# Nanobody mutations against a DUF4440 domain-containing protein

The target was a DUF4440 domain-containing protein from leotiomyceta, and the binder was a nanobody (VHH).

Target sequence, possibly one domain of the protein: MADDKTAITSLLRSYQTALNASSTSSVLELYTSDGVFMAQNFSTAVGTEAIAAAYDKTFAMITLSVDFDIIEIVPMNGEYAFARTASAGKVQLKSGGESAEVNQELFVLRKENGDWKIARYCFSSTLPPH

Starting nanobody: QVQLVESGGGLVQAGGSLRLSCAASGSSFSDNDMGWYRQAPGKERELVAAITSDGITIYADSVKGRFTISRDNAKNTVYLQMNSLKPEDTAVYYCNFVLVLLFGSIIPTNPYWGKGTPVTVSS

In silico complex, binder last:
């Protein structure tokens, strides 16, 4: 039986890779079909079309270079888990300029067709507005 | 083509209040996020507050609880209600269109700033 923590770690690394590649299609593959994305300062994105629009808008304007620190992974009932992460990285604007960003994240994860996926994702900055 | 006109500044005693207005020309005001910035003599311009097109508000720590940003899309106007003013709030205040980013950054998008509206808070 595959270790769920190992599979979830791979999912979170794939998410990191998709963000750093600015790839909306790669991000969407990692969400459940009923996924929800709750970004700081954005309206909640519910479902695949809204999620795609949120990431497309973001990647049109910025390039990300982020690293996730996986703080805990808590499997629950074989079908649900949550993960808590901290991330650090650089945001480069395509219009010019850059900023350093530090975030804390909560992922609610669920199996969909035997694969671990992101069901709910919420994050907030640990820096003041800048 | 887009013009931003700040008004409502003046001289006020510490503990007092002022309401700043920013009138924007252009057809897309309601689709844009808006921000207030301030610049004190010899200092860099800094973010004070921002409001998204859907009404989410964001404040610098130094003004939280004292300042309120709001918008009236019918009038193409953004407001800054400033209460419990302190001498440290003395600055020229500017509005701009902004882009609120996923990861907390708020970036002004119009490189042409207005003249601003001066605020002086006396002790």
């Amino acid at each position: 039986m595959a270790d769920d923590k190992t599979a979830i770690t791979s999912l979170l690394r794939s998410y990191q890779t998709a963000l750093n590649a600015s790839s909306t299609s790669s991000v969407l593959e990692l969400y459940t079909s009923d996924g929800v994305f709750m970004a700081q300062n954005f309206s909640t994105a519910v479902g695949t079309e809204a999620i795609a629009a949120a990431y497309d808008k973001t990647f049109a304007m910025i390039t990300l270079s982020v690293d996730f620190d996986i703080i805990e992974i808590v499997p629950m009932n074989g079908e649900y888990a949550f993960a808590r992460t901290a991330s650090a990285g650089k945001v480069q604007l395509k219009s010019g300029g850059e900023s350093a960003e530090v975030n804390q994240e909560l992922f609610v994860l669920r199996k969909e067709n035997g694969d671990w996926k992101i069901a709910r994702y919420c994050f907030s900055s640990t820096l003041p507005p800048h | 083509q887009v013009q931003l006109v700040e008004s409502g500044g003046g001289l006020v005693q510490a503990g007092g209040s002022l309401r700043l207005s920013c009138a924007a020309s252009g057809s897309s005001f309601s689709d844009n996020d808006m921000g207030w910035y301030r610049q004190a003599p010899g200092k860099e311009r800094e973010l004070v507050a921002a409001i998204t097109s859907d009404g989410i508000t964001i404040y610098a720590d130094s003004v939280k609880g004292r300042f309120t940003i709001s918008r009236d899309n019918a009038k193409n106007t953004v407001y800054l209600q400033m209460n419990s003013l302190k001498p440290e709030d003395t600055a020229v205040y500017y509005c701009n269109f902004v882009l609120v980013l996923l990861f907390g950054s708020i970036i002004p998008t119009n490189p042409y700033w207005g003249k601003g509206t001066p605020v002086t808070v006396s002790s």

The target site spanned helical residues (K57, T58, M61), strands (including I62, L64, L93, S99, E101 and F123) and loops (including A39 to S43 and L127 to H130). Numbering is sequential along each chain and follows no antibody scheme.

All structures and outcomes here were computed, and no affinity was measured. Each round applied a pair of mutations to the template, the best nanobody up to that point.

## Round 1: I58Q/F103D

I58Q/F103D was predicted to weaken binding, and the model could not place the variant reliably. In the template, CDR2 residue I58 lay against target N41 and P129, and CDR3 residue F103 against target L64, E101 and F123. Both mutations removed hydrophobic surface, and aspartate may also have been repelled by target E101.

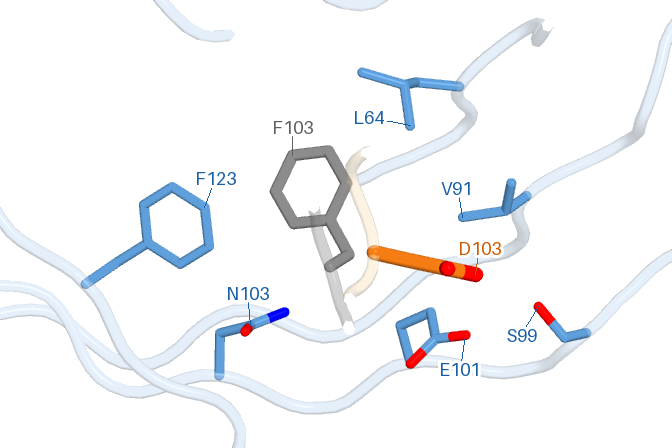
F103D overlaid on the template pose near target L64, E101 and F123, with the old side chain gray, the new one orange and target residues blue. Each close-up shows one of several predicted models, with close polar atoms joined by dashes; only those that persist from model to model count as bonds in the text.

## Round 2: D54E/L102K

D54E/L102K scored below the template and had no dependable pose. D54 in CDR2 had hydrogen-bonded to target S43, while L102 in CDR3 had nestled among target F37, A39, F42 and T58. Lysine's charge probably suited that largely nonpolar pocket poorly, although the longer acid at 54 may have contributed.

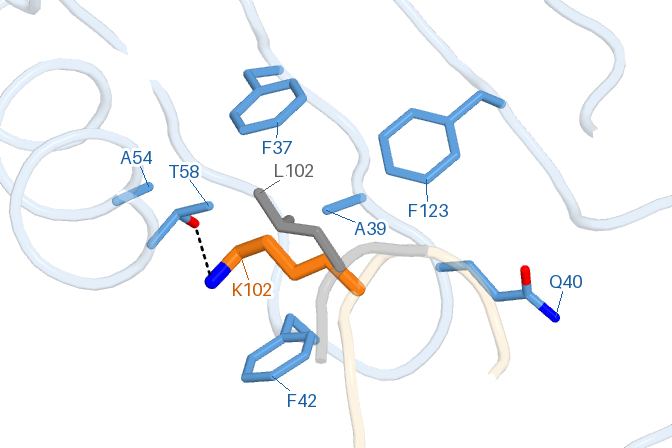
L102K with target F37, A39, F42 and T58.

## Round 3: G104L/I106T

With G104L/I106T, both in CDR3, the modelled interaction got weaker and the placement became uncertain. G104 had only grazed the target around N41, E101 and H130, and I106 had formed a backbone-to-backbone hydrogen bond with target H130. Leucine may have crowded the loop or restricted a conformation that glycine allowed.

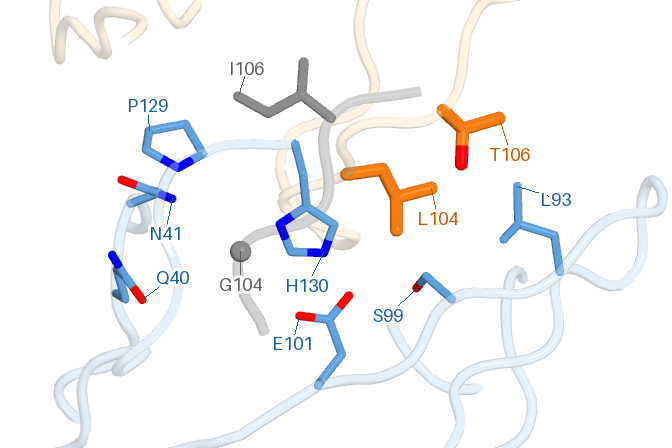
G104L/I106T overlaid on the template pose near target N41, E101 and H130.

## Round 4: D54R/S105E

D54R/S105E was less likely to bind, by the model, which settled on no clear arrangement. D54R reversed the charge beside target S43. In CDR3, S105 had hydrogen-bonded to target S99, E101 and H130, and glutamate would replace its hydroxyl with a negative charge close to another acid.

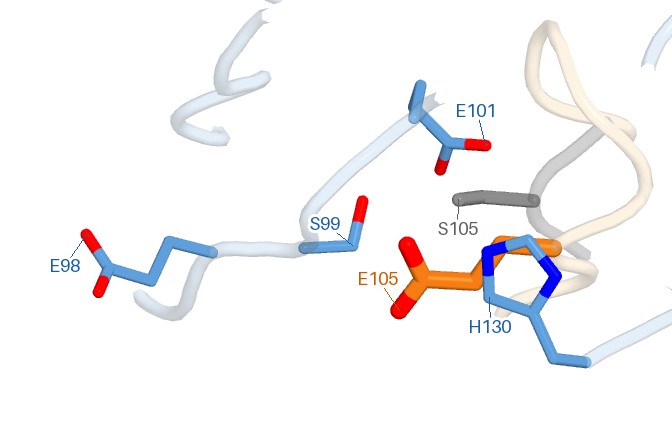
S105E overlaid on the template pose near target S99, E101 and H130.

## Round 5: V100G/I106Q

V100G/I106Q brought a predicted loss, with no trustworthy pose. Glycine removed the CDR3 side chain that had rested on target N41 and may have loosened the loop. Glutamine could in principle keep the backbone bond from position 106 to target H130, so any effect there was harder to explain.

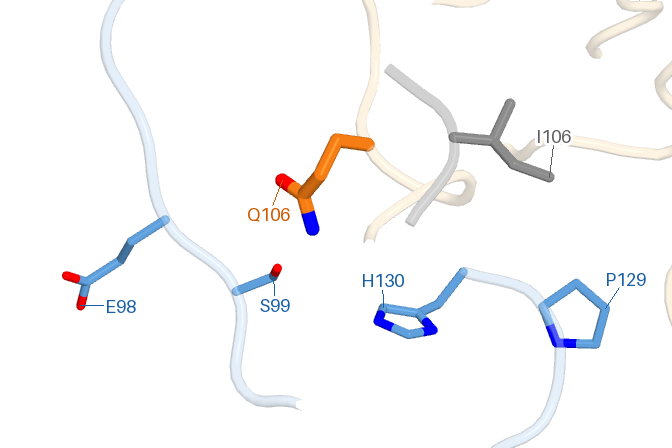
I106Q overlaid on the template pose near target S99, P129 and H130.

## Round 6: S105T/I106V

S105T/I106V was predicted to weaken binding and left the complex poorly defined. Threonine retained a hydroxyl for target S99, E101 and H130, and valine retained a branched hydrophobic side chain. The earlier contacts did not explain a loss from such conservative mutations.

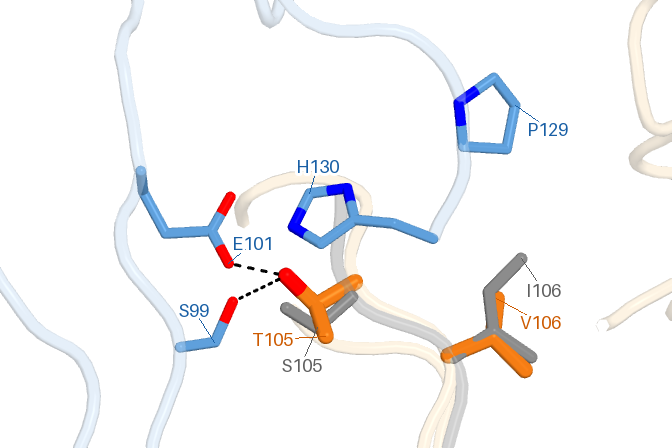
S105T/I106V with target S99, E101 and H130.

## Round 7: L102P/S105T

L102P/S105T was predicted to strengthen binding and became the template. Of leucine's partners, P102 kept only target F42. T105 preserved the hydrogen bonds to target S99, E101 and H130 and added packing against H130. Nearby, the backbones of binder L101 and F103 gained hydrogen bonds to target N41, and L101 reached target M61.

Proline may have stiffened CDR3 in a shape suited to those bonds. Neither mutation was tested alone, but the result showed that threonine at 105 could be accommodated despite round 6.

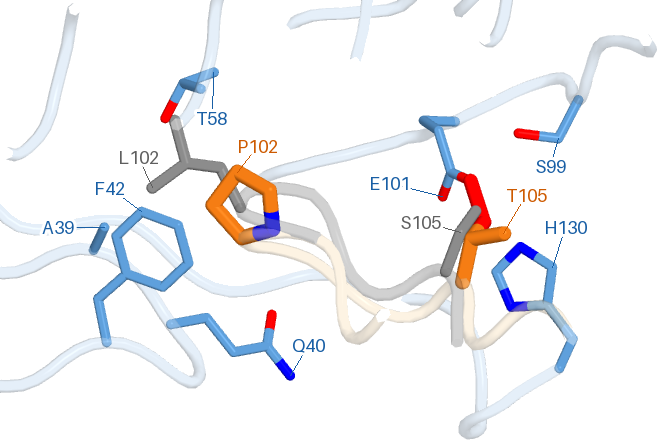
L102P/S105T with target F42, S99, E101 and H130.

## Round 8: T52L/I106Q

T52L/I106Q scored far below the new template and could not be positioned with confidence. T52 in CDR2 had only brushed target N41, so leucine put extra nonpolar bulk beside a polar residue that now held the CDR3 backbone. I106Q had appeared in an earlier loss, but either mutation could have been responsible.

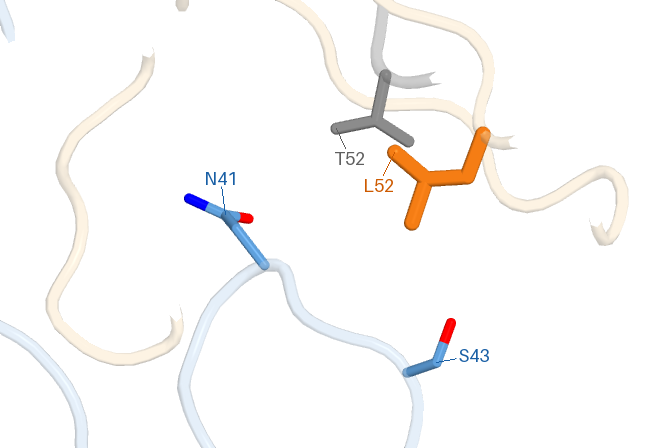
T52L with target N41 and S43.

## Round 9: L99D/P102H

L99D/P102H caused a large predicted loss, and no reliable complex emerged. L99 in CDR3 had leaned on target M61, a poor partner for aspartate. Histidine replaced the compact proline beside target F42 with a larger, polar ring and released its backbone constraint.

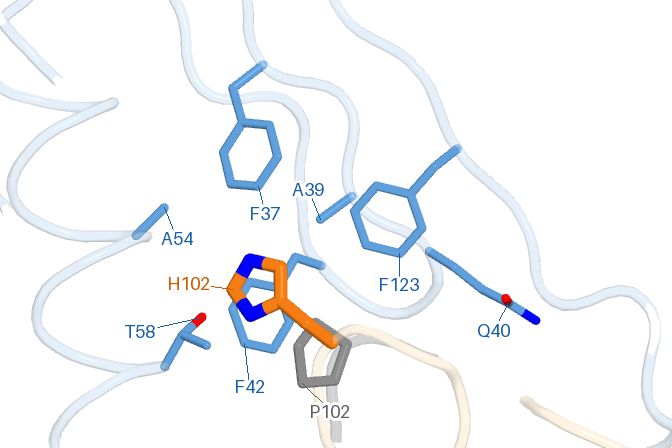
P102H overlaid on the template pose near target F42, T58 and F123.

## Round 10: T52K/L101M

The modelled interaction got stronger with T52K/L101M, and both mutations were carried forward. K52 packed against target N41, which threonine had scarcely reached. In CDR3, M101 kept the backbone bond to N41 and the contacts with target M61 and I62, and extended to target L93. Framework residue L47 also gained contact with target H130. Long, flexible side chains may have fitted these surfaces more closely, though their contributions could not be separated.

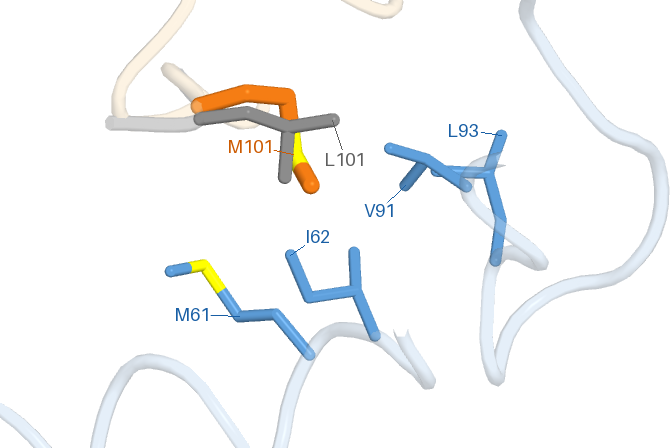
L101M with target M61, I62 and L93.

## Round 11: N32K/M101L

N32K/M101L was more likely to bind, by the model, and became the template. Position 32 in CDR1 had no persistent target contact before or after. The restored L101 kept the bond to target N41 and the packing on L93 but gave up M61 and I62, while binder F103 gained contact with target N103. These shifts did not clearly explain the gain, though they showed that methionine was dispensable here.

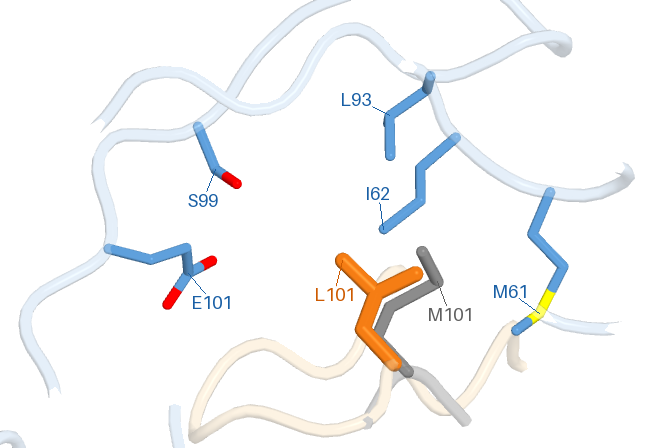
M101L with target M61, I62 and L93.

## Round 12: Y59G/L99F

Y59G/L99F was predicted to weaken binding sharply. Position 59 in CDR2 stayed at the fringe of target P129. F99 lost leucine's contact with target M61 and merely skimmed target S95, suggesting that hydrophobicity was not enough without the appropriate shape. Removing the tyrosine may also have destabilized CDR2.

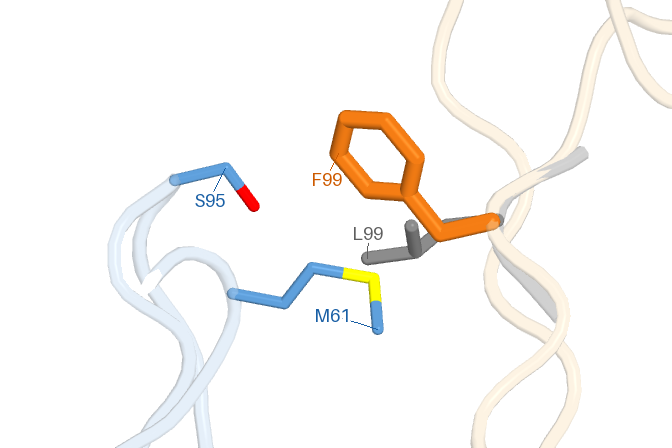
L99F with target M61 and S95.

## Round 13: L99F/P102D

L99F/P102D scored far below the template, with its placement unresolved. It again replaced the leucine facing target M61. It also put a carboxylate where proline had met target F42 and F123, whose rings would offer little compensation for burying a charge.

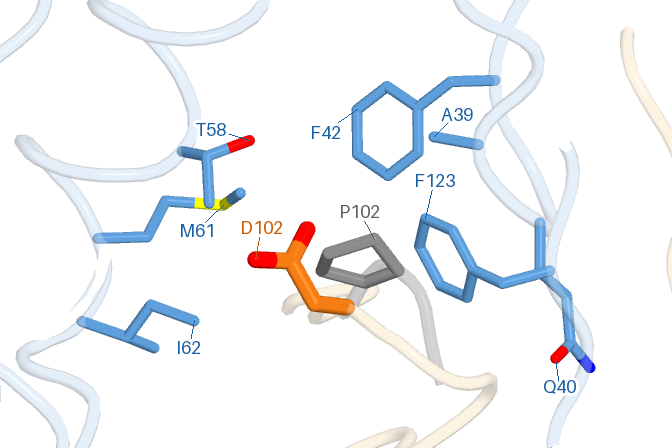
P102D overlaid on the template pose near target F42, T58 and F123.

## Round 14: T105Q/I106Y

With T105Q/I106Y the modelled interaction became much weaker, and the nanobody shifted. Q105 touched target V91 in place of the hydrogen bonds to E101 and H130. Y106 exchanged the backbone bond to target H130 for a hydrogen bond to N41 and packing on P129.

Binder L101 gained target K57 and M61, and binder P102 gained target F37. However, binder L47 left target P129 and H130, and binder I56 left target F42. The new contacts apparently did not make up for the lost grip around H130.

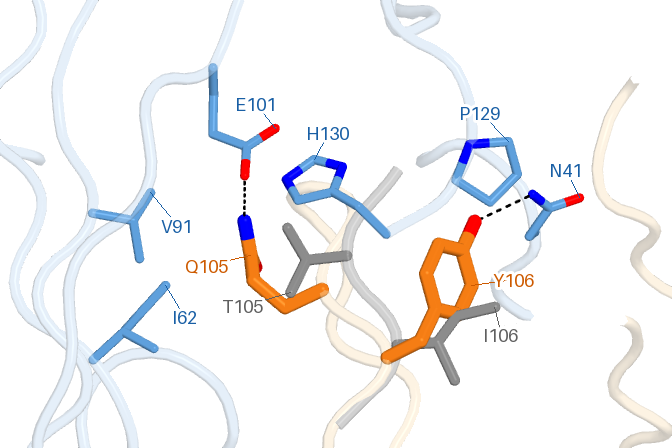
T105Q/I106Y with the old binder overlaid on the new pose, near target N41, V91, E101, P129 and H130.

## Round 15: I56N/I106P

I56N/I106P was far less likely to bind, by the model, and lacked a convincing pose. I56 in CDR2 had covered target N41 and F42, and asparagine offered less nonpolar surface. Proline has no backbone NH and restricts the chain, so it may have disrupted the pairing of position 106 with target H130.

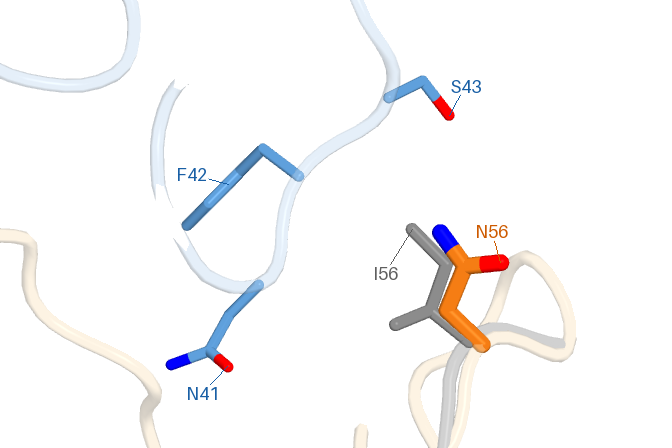
I56N overlaid on the template pose near target N41, F42 and S43.

## Round 16: Y59H/P102N

Y59H/P102N gave a predicted loss. H59, like tyrosine, made only glancing contact with target P129. N102 kept the packing on target F42 and F123 and added a hydrogen bond to target T58, so the contacts alone did not explain the result. Lost rigidity, the cost of burying an amide or the change at 59 may have outweighed the new bond.

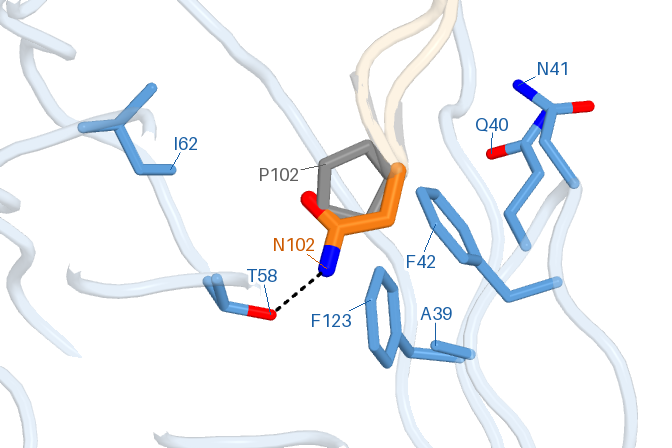
P102N with target F42, T58 and F123.

## Final design

The round 11 design was the best overall. It carried N32K/T52K/L102P/S105T, had a confidently modelled interface and was predicted to bind far better than the starting nanobody.

Final nanobody: QVQLVESGGGLVQAGGSLRLSCAASGSSFSDKDMGWYRQAPGKERELVAAIKSDGITIYADSVKGRFTISRDNAKNTVYLQMNSLKPEDTAVYYCNFVLVLPFGTIIPTNPYWGKGTPVTVSS

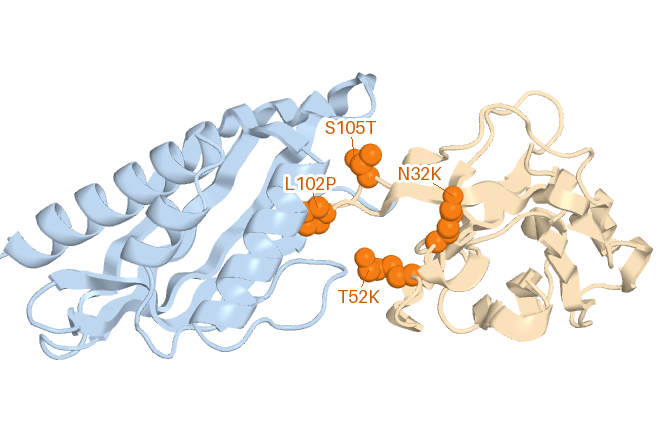
The final complex, with the target pale blue, the binder pale orange and side chains that differ from the start as orange spheres.

## What the predictions favor

The predictions favored an interface carried by CDR3, with its backbone anchored to target N41 through binder positions 101 and 103, and to target H130 through 104 and 106. Because mutations came in pairs, the preferences at individual positions remain inferences.

The favored CDR3 had leucine at 99 against target M61, valine at 100 against N41, and aliphatic residues at 101 and 107 against L93. A compact proline at 102 met target F42 and F123, and phenylalanine at 103 lay among target I62, L64, V91 and F123. Glycine followed at 104, then a small hydroxyl side chain at 105 for target E101 and H130. Position 106 kept isoleucine, and every variant that replaced it scored lower.

Outside CDR3, hydrophobic binder residues L47, I56 and I58 covered the target loops around F42 and P129. Lysine was accepted at 52, although it ended near the like charge of target K57.

The predictions disfavored variants with charged or polar residues at 102, acids at 103 or 105, aspartate or phenylalanine at 99, or larger side chains at 104 to 106. They also argued against trading the hydrogen bonds to target H130 for contacts elsewhere.